# Nanobody variants against the molybdopterin synthase sulfur carrier subunit

The target is the molybdopterin synthase sulfur carrier subunit from Pseudomonadota.

Target sequence: MITVLYFARLKESLNYSTEEIDLPADVNTIALLKLHLAKRGEAWANLFNGQQTIRAAINHALVENNAAIKNGDEVAFFPPVTGG

Starting nanobody, numbered sequentially along the chain: EVQLVESGGGLVQPGGSLTLSCAASGFTDSINNMAWYRQAPGKKRELVAGITRGGSTDYMDSVKGRFTISRDNAKNSVYLQMNSLRAEDTAVYYCATSDYDDVRALRYSAMMNLWGQGTLVTVSS

The two are predicted to dock like this:
């Protein structure tokens, strides 16, 4: 069971701010989680299928797509910040 | 250009108080969502307190009841009142802004888009 938070245009496009997800055991990295979420529908695919840069954090720490996810983690997805 | 300048750091005895200020320039209306972070030597930068444009606040557990974040939109400034200071509060304190109008975002340093230079707070006998 993980908690997933969506920020900014992700929150707005998906109409979700947060959810708890019970992931299959083989969905254990950020990259695999993105692909898992992309299968939910068109809005999810548009965000998570690799066409857009979507940043991730695990337990408040910025991570790369190959970062491991474990039970109890908090995963945040957000677009890149811009200066100013 | 938007710039953040911290002030108010210094040396203080345990149990003492300090007020940190963060003055923002280049904003057209009021300052954005703001957070104070701190970094002690050898440690990761961590949230201390945050305040959204709408006034929602968040605090790390160890400072609740001792620190208060506030904003003054007329002066484009954010303040951190630090009371009952302890040696563990010694750190460089940074103010930062976020474009994400969401109090949850203030806990994520990667969601901050502008940082000040920092002001040193030393709590020592």

The structures and binding effects described here, however plausible, are computed rather than measured.

## R104S

In deciding which designs to keep, should we expect R104S to bind worse than the starting nanobody, our initial reference?

Result: Yes, it is predicted to bind worse. Arg104, in the binder's CDR3 loop, hydrogen-bonds to the target backbone at Tyr6 and Ser17 and lies against Leu5, Phe7 and Ser17. Serine keeps only the Phe7 contact, probably because it is too short to reach the rest.

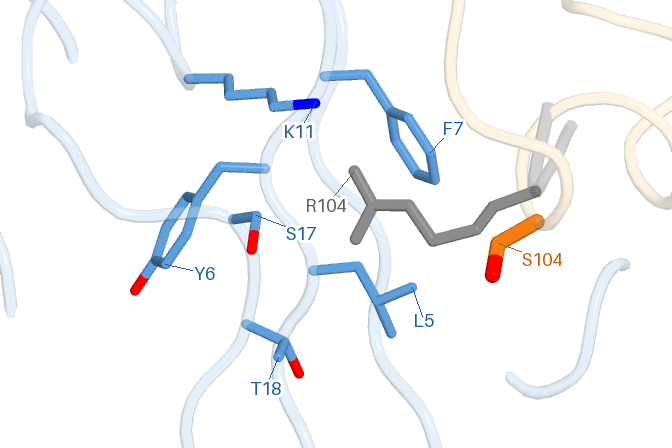
R104S with target Leu5, Tyr6, Phe7, Lys11, Ser17 and Thr18; close-ups show the old side chain in gray, the new in orange and target residues in blue. These views use one predicted model apiece and draw its polar contacts as dashes; the text goes by what most predictions agree on, which may be fewer bonds.

## M111L

Is the M111L mutant better, worse or the same as the reference?

Result: Worse, by prediction. Both side chains at this CDR3 position touch the target's Phe7 and Phe78, so the contacts do not explain the drop. Flexible methionine may fit these rings better than branched leucine.

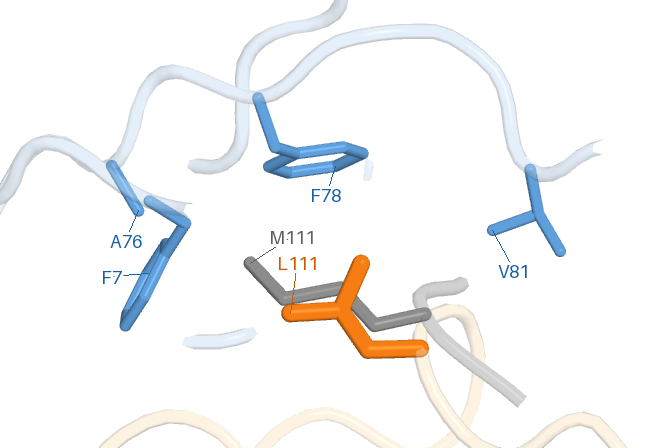
M111L with target Phe7, Ala76, Phe78 and Val81.

## D99Y

Which better describes D99Y, a stronger binder than the reference or a weaker one?

Result: A stronger binder in the model, and it becomes the reference. Aspartate and tyrosine at this CDR3 position both merely graze the target's Thr82, while binder Arg104 loses its packing against target Leu5 and Ser17. Neither observation accounts for the gain.

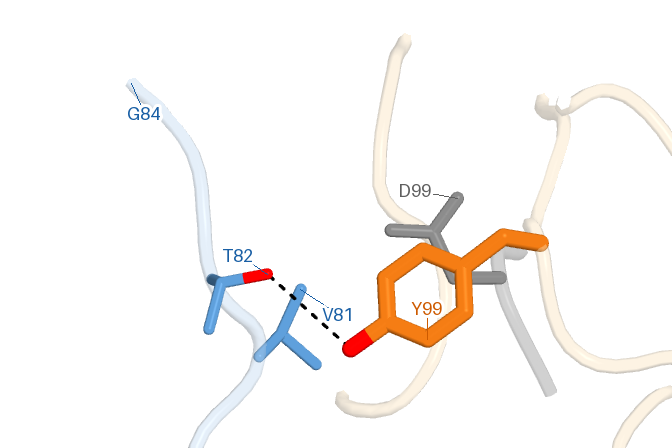
D99Y with target Val81, Thr82 and Gly84.

## R107K

Is it true, as a colleague thinks, that R107K binds more poorly than the reference?

Result: No, predicted binding is comparable, and Arg107 stays. Lysine rests against the target's loop residue His60 just as arginine does, suggesting that either long, positive side chain serves at this CDR3 position.

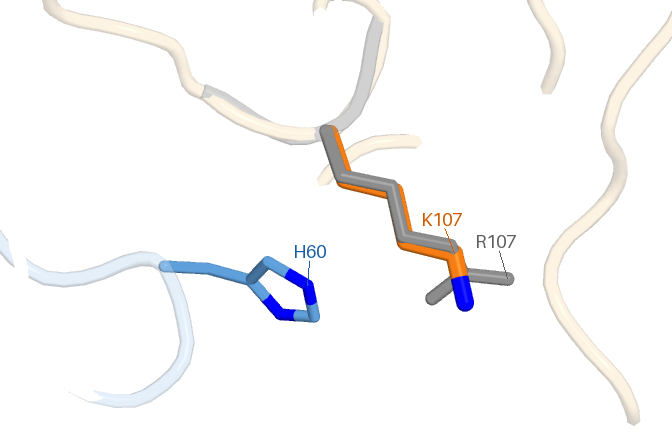
R107K with target His60.

## A110I

Does A110I improve or worsen binding?

Result: Neither; it looks neutral in the model and is not kept. Isoleucine meets the same target residues as alanine, Leu62 and Phe78, so extra hydrophobic bulk seems to add little. Elsewhere in CDR3, Arg104 gains a hydrogen bond to target Thr18, and Arg107 loses touch with target His60.

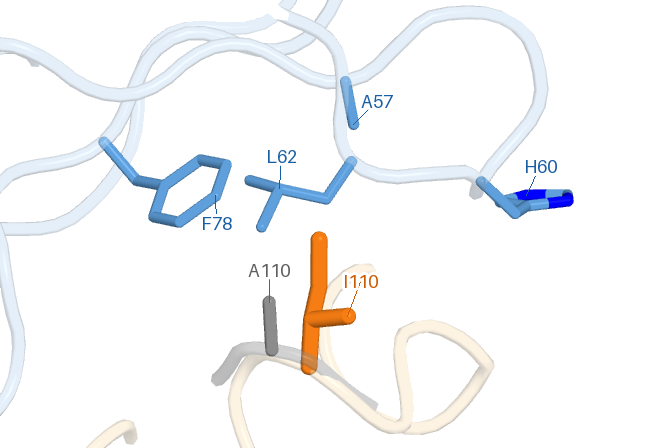
A110I with target Ala57, His60, Leu62 and Phe78.

## Y99S and Y100F

Should a mutant with both Y99S and Y100F bind worse than the reference?

Result: No, it is expected to bind better, and both changes carry forward. In the reference, binder Tyr100 touches only the target's Ala8. Phe100 spreads across target Phe7, Ala8, Phe78, Pro79 and Val81, the nonpolar patch that tyrosine covers in the starting design. The binder's Ser99 makes no lasting contact, and its Asn113 now meets target Thr82. Fuller packing at position 100 may explain the gain, but neither change is tested alone.

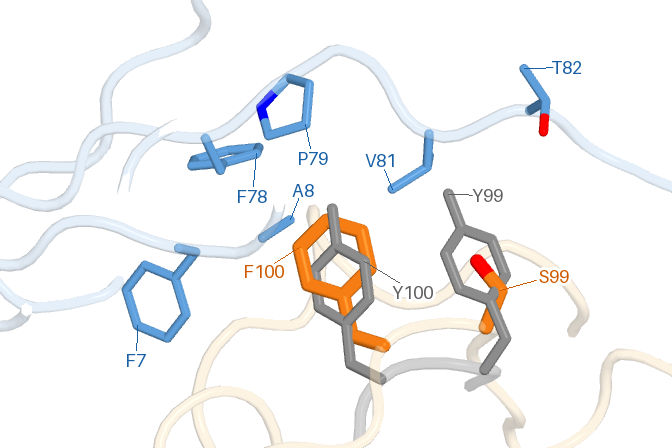
Y99S and Y100F with target Phe7, Ala8, Phe78, Pro79, Val81 and Thr82.

## F100D and R104N

Is the mutant combining F100D and R104N better, worse or the same as the reference?

Result: Worse, as computed, so neither is kept. Binder Asp100 trades the ring's broad packing for a hydrogen bond to the backbone of target Ala8, bringing a charge to a nonpolar patch. Binder Asn104 touches target Leu5 and Phe7 but lacks arginine's backbone hydrogen bonds. Either change, or both, could be responsible.

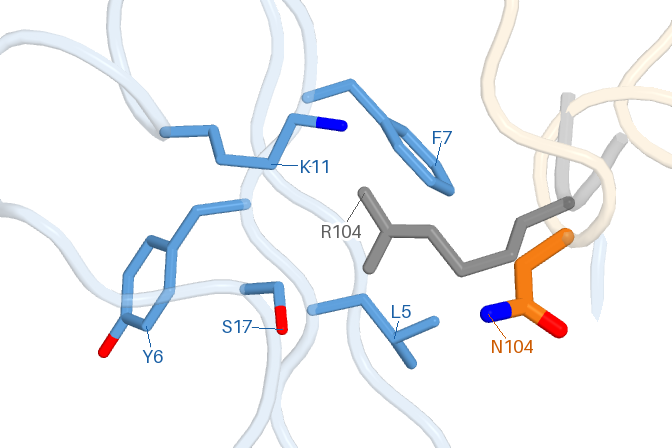
R104N with target Leu5, Tyr6, Phe7, Lys11 and Ser17.

## R107K alongside Ser99 and Phe100

With Ser99 and Phe100 now in the reference, does R107K make a stronger binder or a weaker one?

Result: Neither; it is predicted to bind equivalently, and arginine remains. Lysine again preserves the contact with target His60, which apparently does not require arginine's guanidinium group.

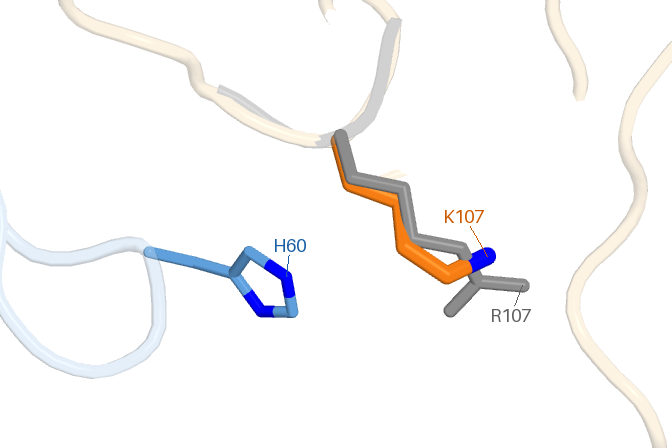
R107K with target His60.

## M111L alongside Ser99 and Phe100

A colleague suspects that M111L binds more poorly than the current reference. Is that so?

Result: Yes, predicted binding is far poorer, and Met111 stays. Leucine still touches target Phe7 and Phe78, but binder Phe100 loses target Phe78 and Pro79. Binder Asn113 also loses target Thr82, while Arg104 gains packing against target Ser17. The branched side chain may disturb how the neighboring ring sits.

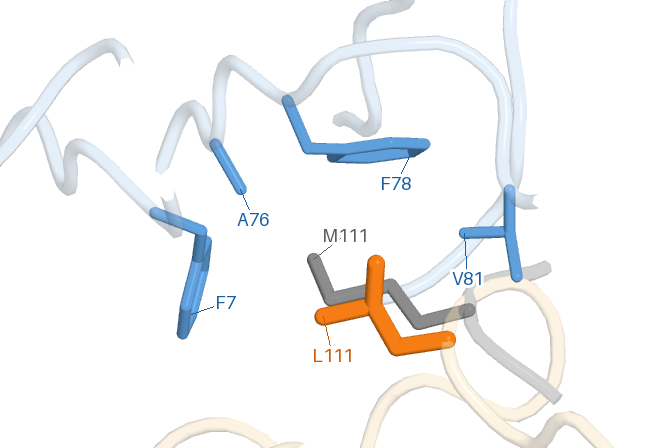
M111L with target Phe7, Ala76, Phe78 and Val81.

## R104W

Can you tell whether R104W improves or worsens binding?

Result: It greatly worsens modelled binding and is set aside. Tryptophan keeps the contact with target Phe7 and removes a positive charge near the target's Lys11, but forfeits the hydrogen bonds to the Tyr6 and Ser17 backbone. Those bonds seem to outweigh any charge repulsion, and the bulky ring may also fit poorly.

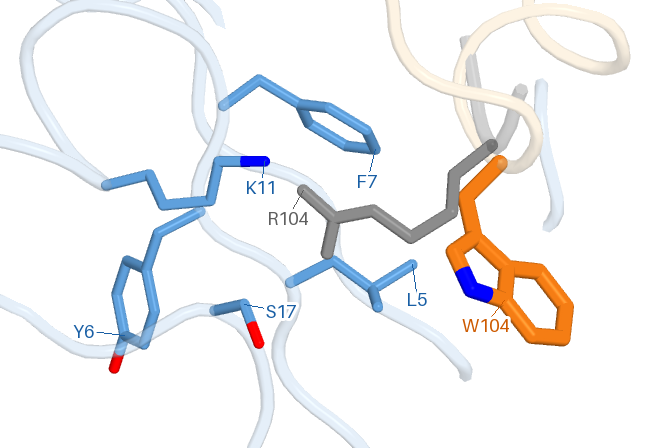
R104W with target Leu5, Tyr6, Phe7, Lys11 and Ser17.

## S109P

Should we expect the S109P mutant to bind worse than the reference?

Result: No, it is predicted to bind better and becomes the reference. Binder Ser109 has no stable contact with the target, and proline only brushes target His60, so direct contact explains little. Proline restricts the backbone and may steady CDR3 in a shape suited to binding.

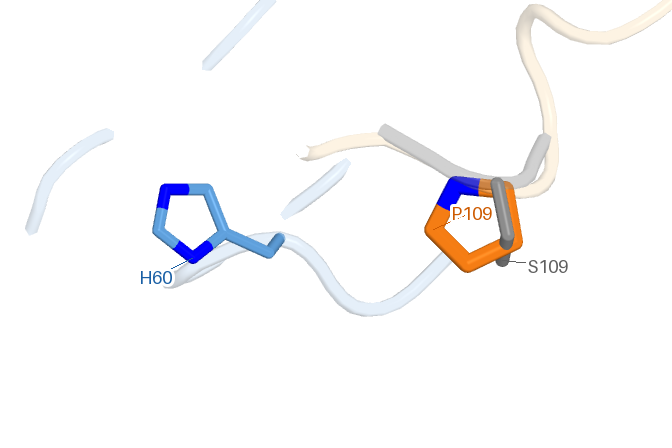
S109P with target His60.

## D102V and M111V

Taken together, do D102V and M111V leave binding better, worse or the same?

Result: Far worse in the prediction, and both are dropped. Binder Val102 still touches target Phe7 but cannot form aspartate's salt bridge to Lys11, on a target helix. Binder Val111 reaches target Phe78 but no longer Phe7. In addition, the binder's Phe100 loses target Pro79, and its Arg104 loses the bond to target Tyr6. This mutant cannot show how much each change costs.

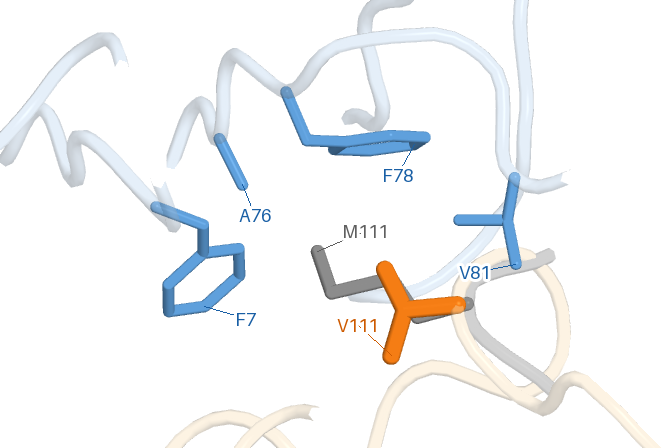
M111V with target Phe7, Ala76, Phe78 and Val81.

## M111W

Is M111W best described as a stronger or a weaker binder than the reference?

Result: A much weaker one, by prediction, so methionine stays. Tryptophan leaves target Phe7 and lies across Ala8, Phe78, Pro79 and Val81, while binder Phe100 loses its hold on target Phe7 and Phe78. The two binder rings appear to compete for one surface.

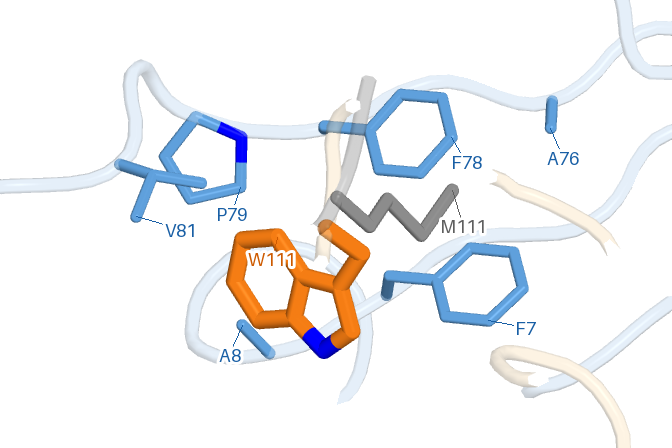
M111W with target Phe7, Ala8, Ala76, Phe78, Pro79 and Val81.

## F100W and M111G

Would you agree with a colleague that pairing F100W with M111G weakens binding?

Result: No, computed binding is comparable, and the reference stands. Binder Gly111 gives up methionine's contacts with target Phe7 and Phe78 and only skims Val81. Binder Trp100 covers target Phe7, Ala8 and Phe78, exchanging Pro79 for Val81. Binder Arg104 adds contacts with target Leu5 and Ser17 and a hydrogen bond to Thr18. The larger ring may compensate for the missing methionine, although neither change is tried separately.

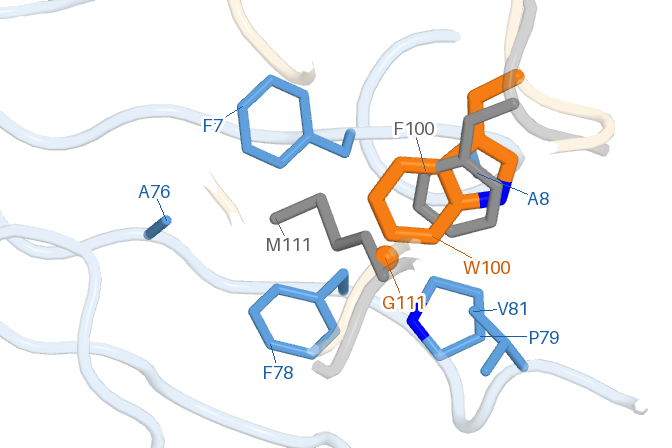
F100W and M111G with target Phe7, Ala8, Ala76, Phe78, Pro79 and Val81.

## S99H

Does S99H help or hinder binding?

Result: Neither; the prediction looks neutral, and Ser99 stays. Histidine reaches the target's loop residue Val81, whereas serine has no consistent partner, but that added contact brings no evident benefit.

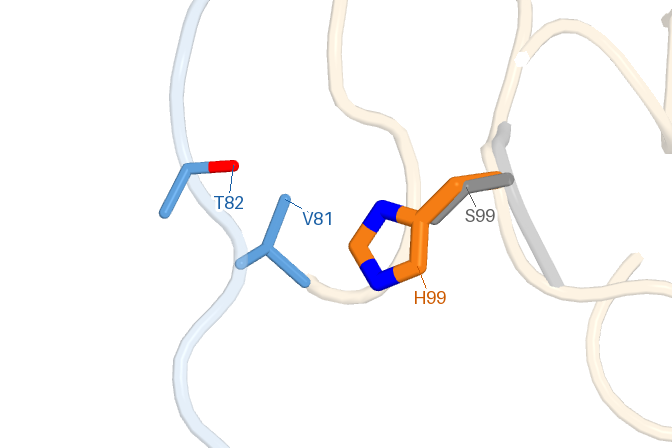
S99H with target Val81 and Thr82.

## D102S

In choosing what to keep, should we expect D102S to bind worse than the reference?

Result: Yes, it is predicted to bind worse, so Asp102 stays. Serine still touches target Phe7 but loses the salt bridge to Lys11. Binder Arg104 also loses its hydrogen bonds to the target backbone, although it and binder Tyr108 gain contact with target Leu5. Aspartate may both pair with the lysine and help position the arginine.

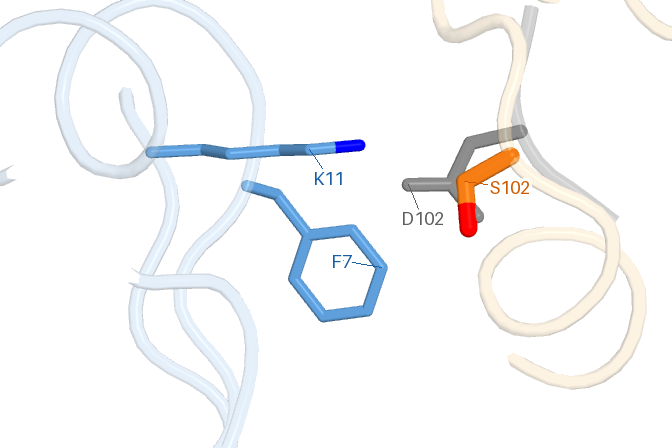
D102S with target Phe7 and Lys11.

## What does this target want from a binder?

The best design overall carries D99S, Y100F and S109P. It is predicted to bind far better than the start, with a confidently modelled interface.

Final sequence: EVQLVESGGGLVQPGGSLTLSCAASGFTDSINNMAWYRQAPGKKRELVAGITRGGSTDYMDSVKGRFTISRDNAKNSVYLQMNSLRAEDTAVYYCATSSFDDVRALRYPAMMNLWGQGTLVTVSS

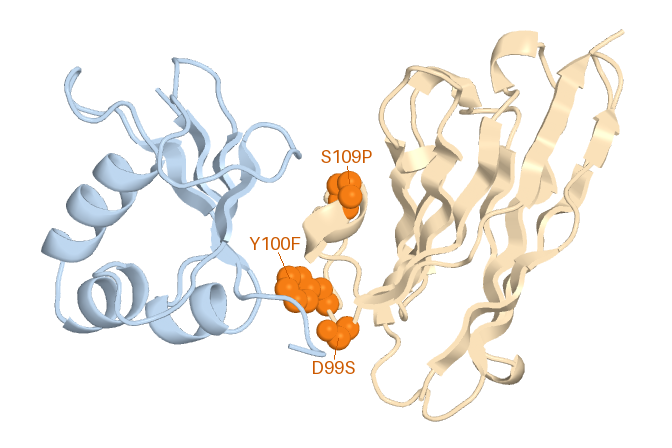
The final complex, with the target in pale blue, the binder in pale orange and side chains that differ from the start as orange spheres.

The predictions favor a CDR3 that covers the target's strand residues Phe7 and Phe78 with nonpolar side chains, chiefly an aromatic ring at binder position 100 and methionine at 111. Binder Tyr108, never varied, lies against target Phe7, Ala57, His60 and Ala76 and hydrogen-bonds to Glu74. Beside this core, they favor Asp102 for pairing with target Lys11 and Arg104 for bonding to the target backbone. Proline is preferred at binder position 109, perhaps for loop shape.

The binder tolerates histidine at 99, lysine at 107 and isoleucine at 110, without predicted gain. The predictions argue against giving up Asp102 or Arg104, and against leucine or tryptophan at 111 beside Phe100. Aspartate at 100 and valine at 111 are also suspect, though each is tested only in a pair. The only mutant that loses Met111 at no predicted cost combines glycine there with tryptophan at 100, so these two positions are best designed together.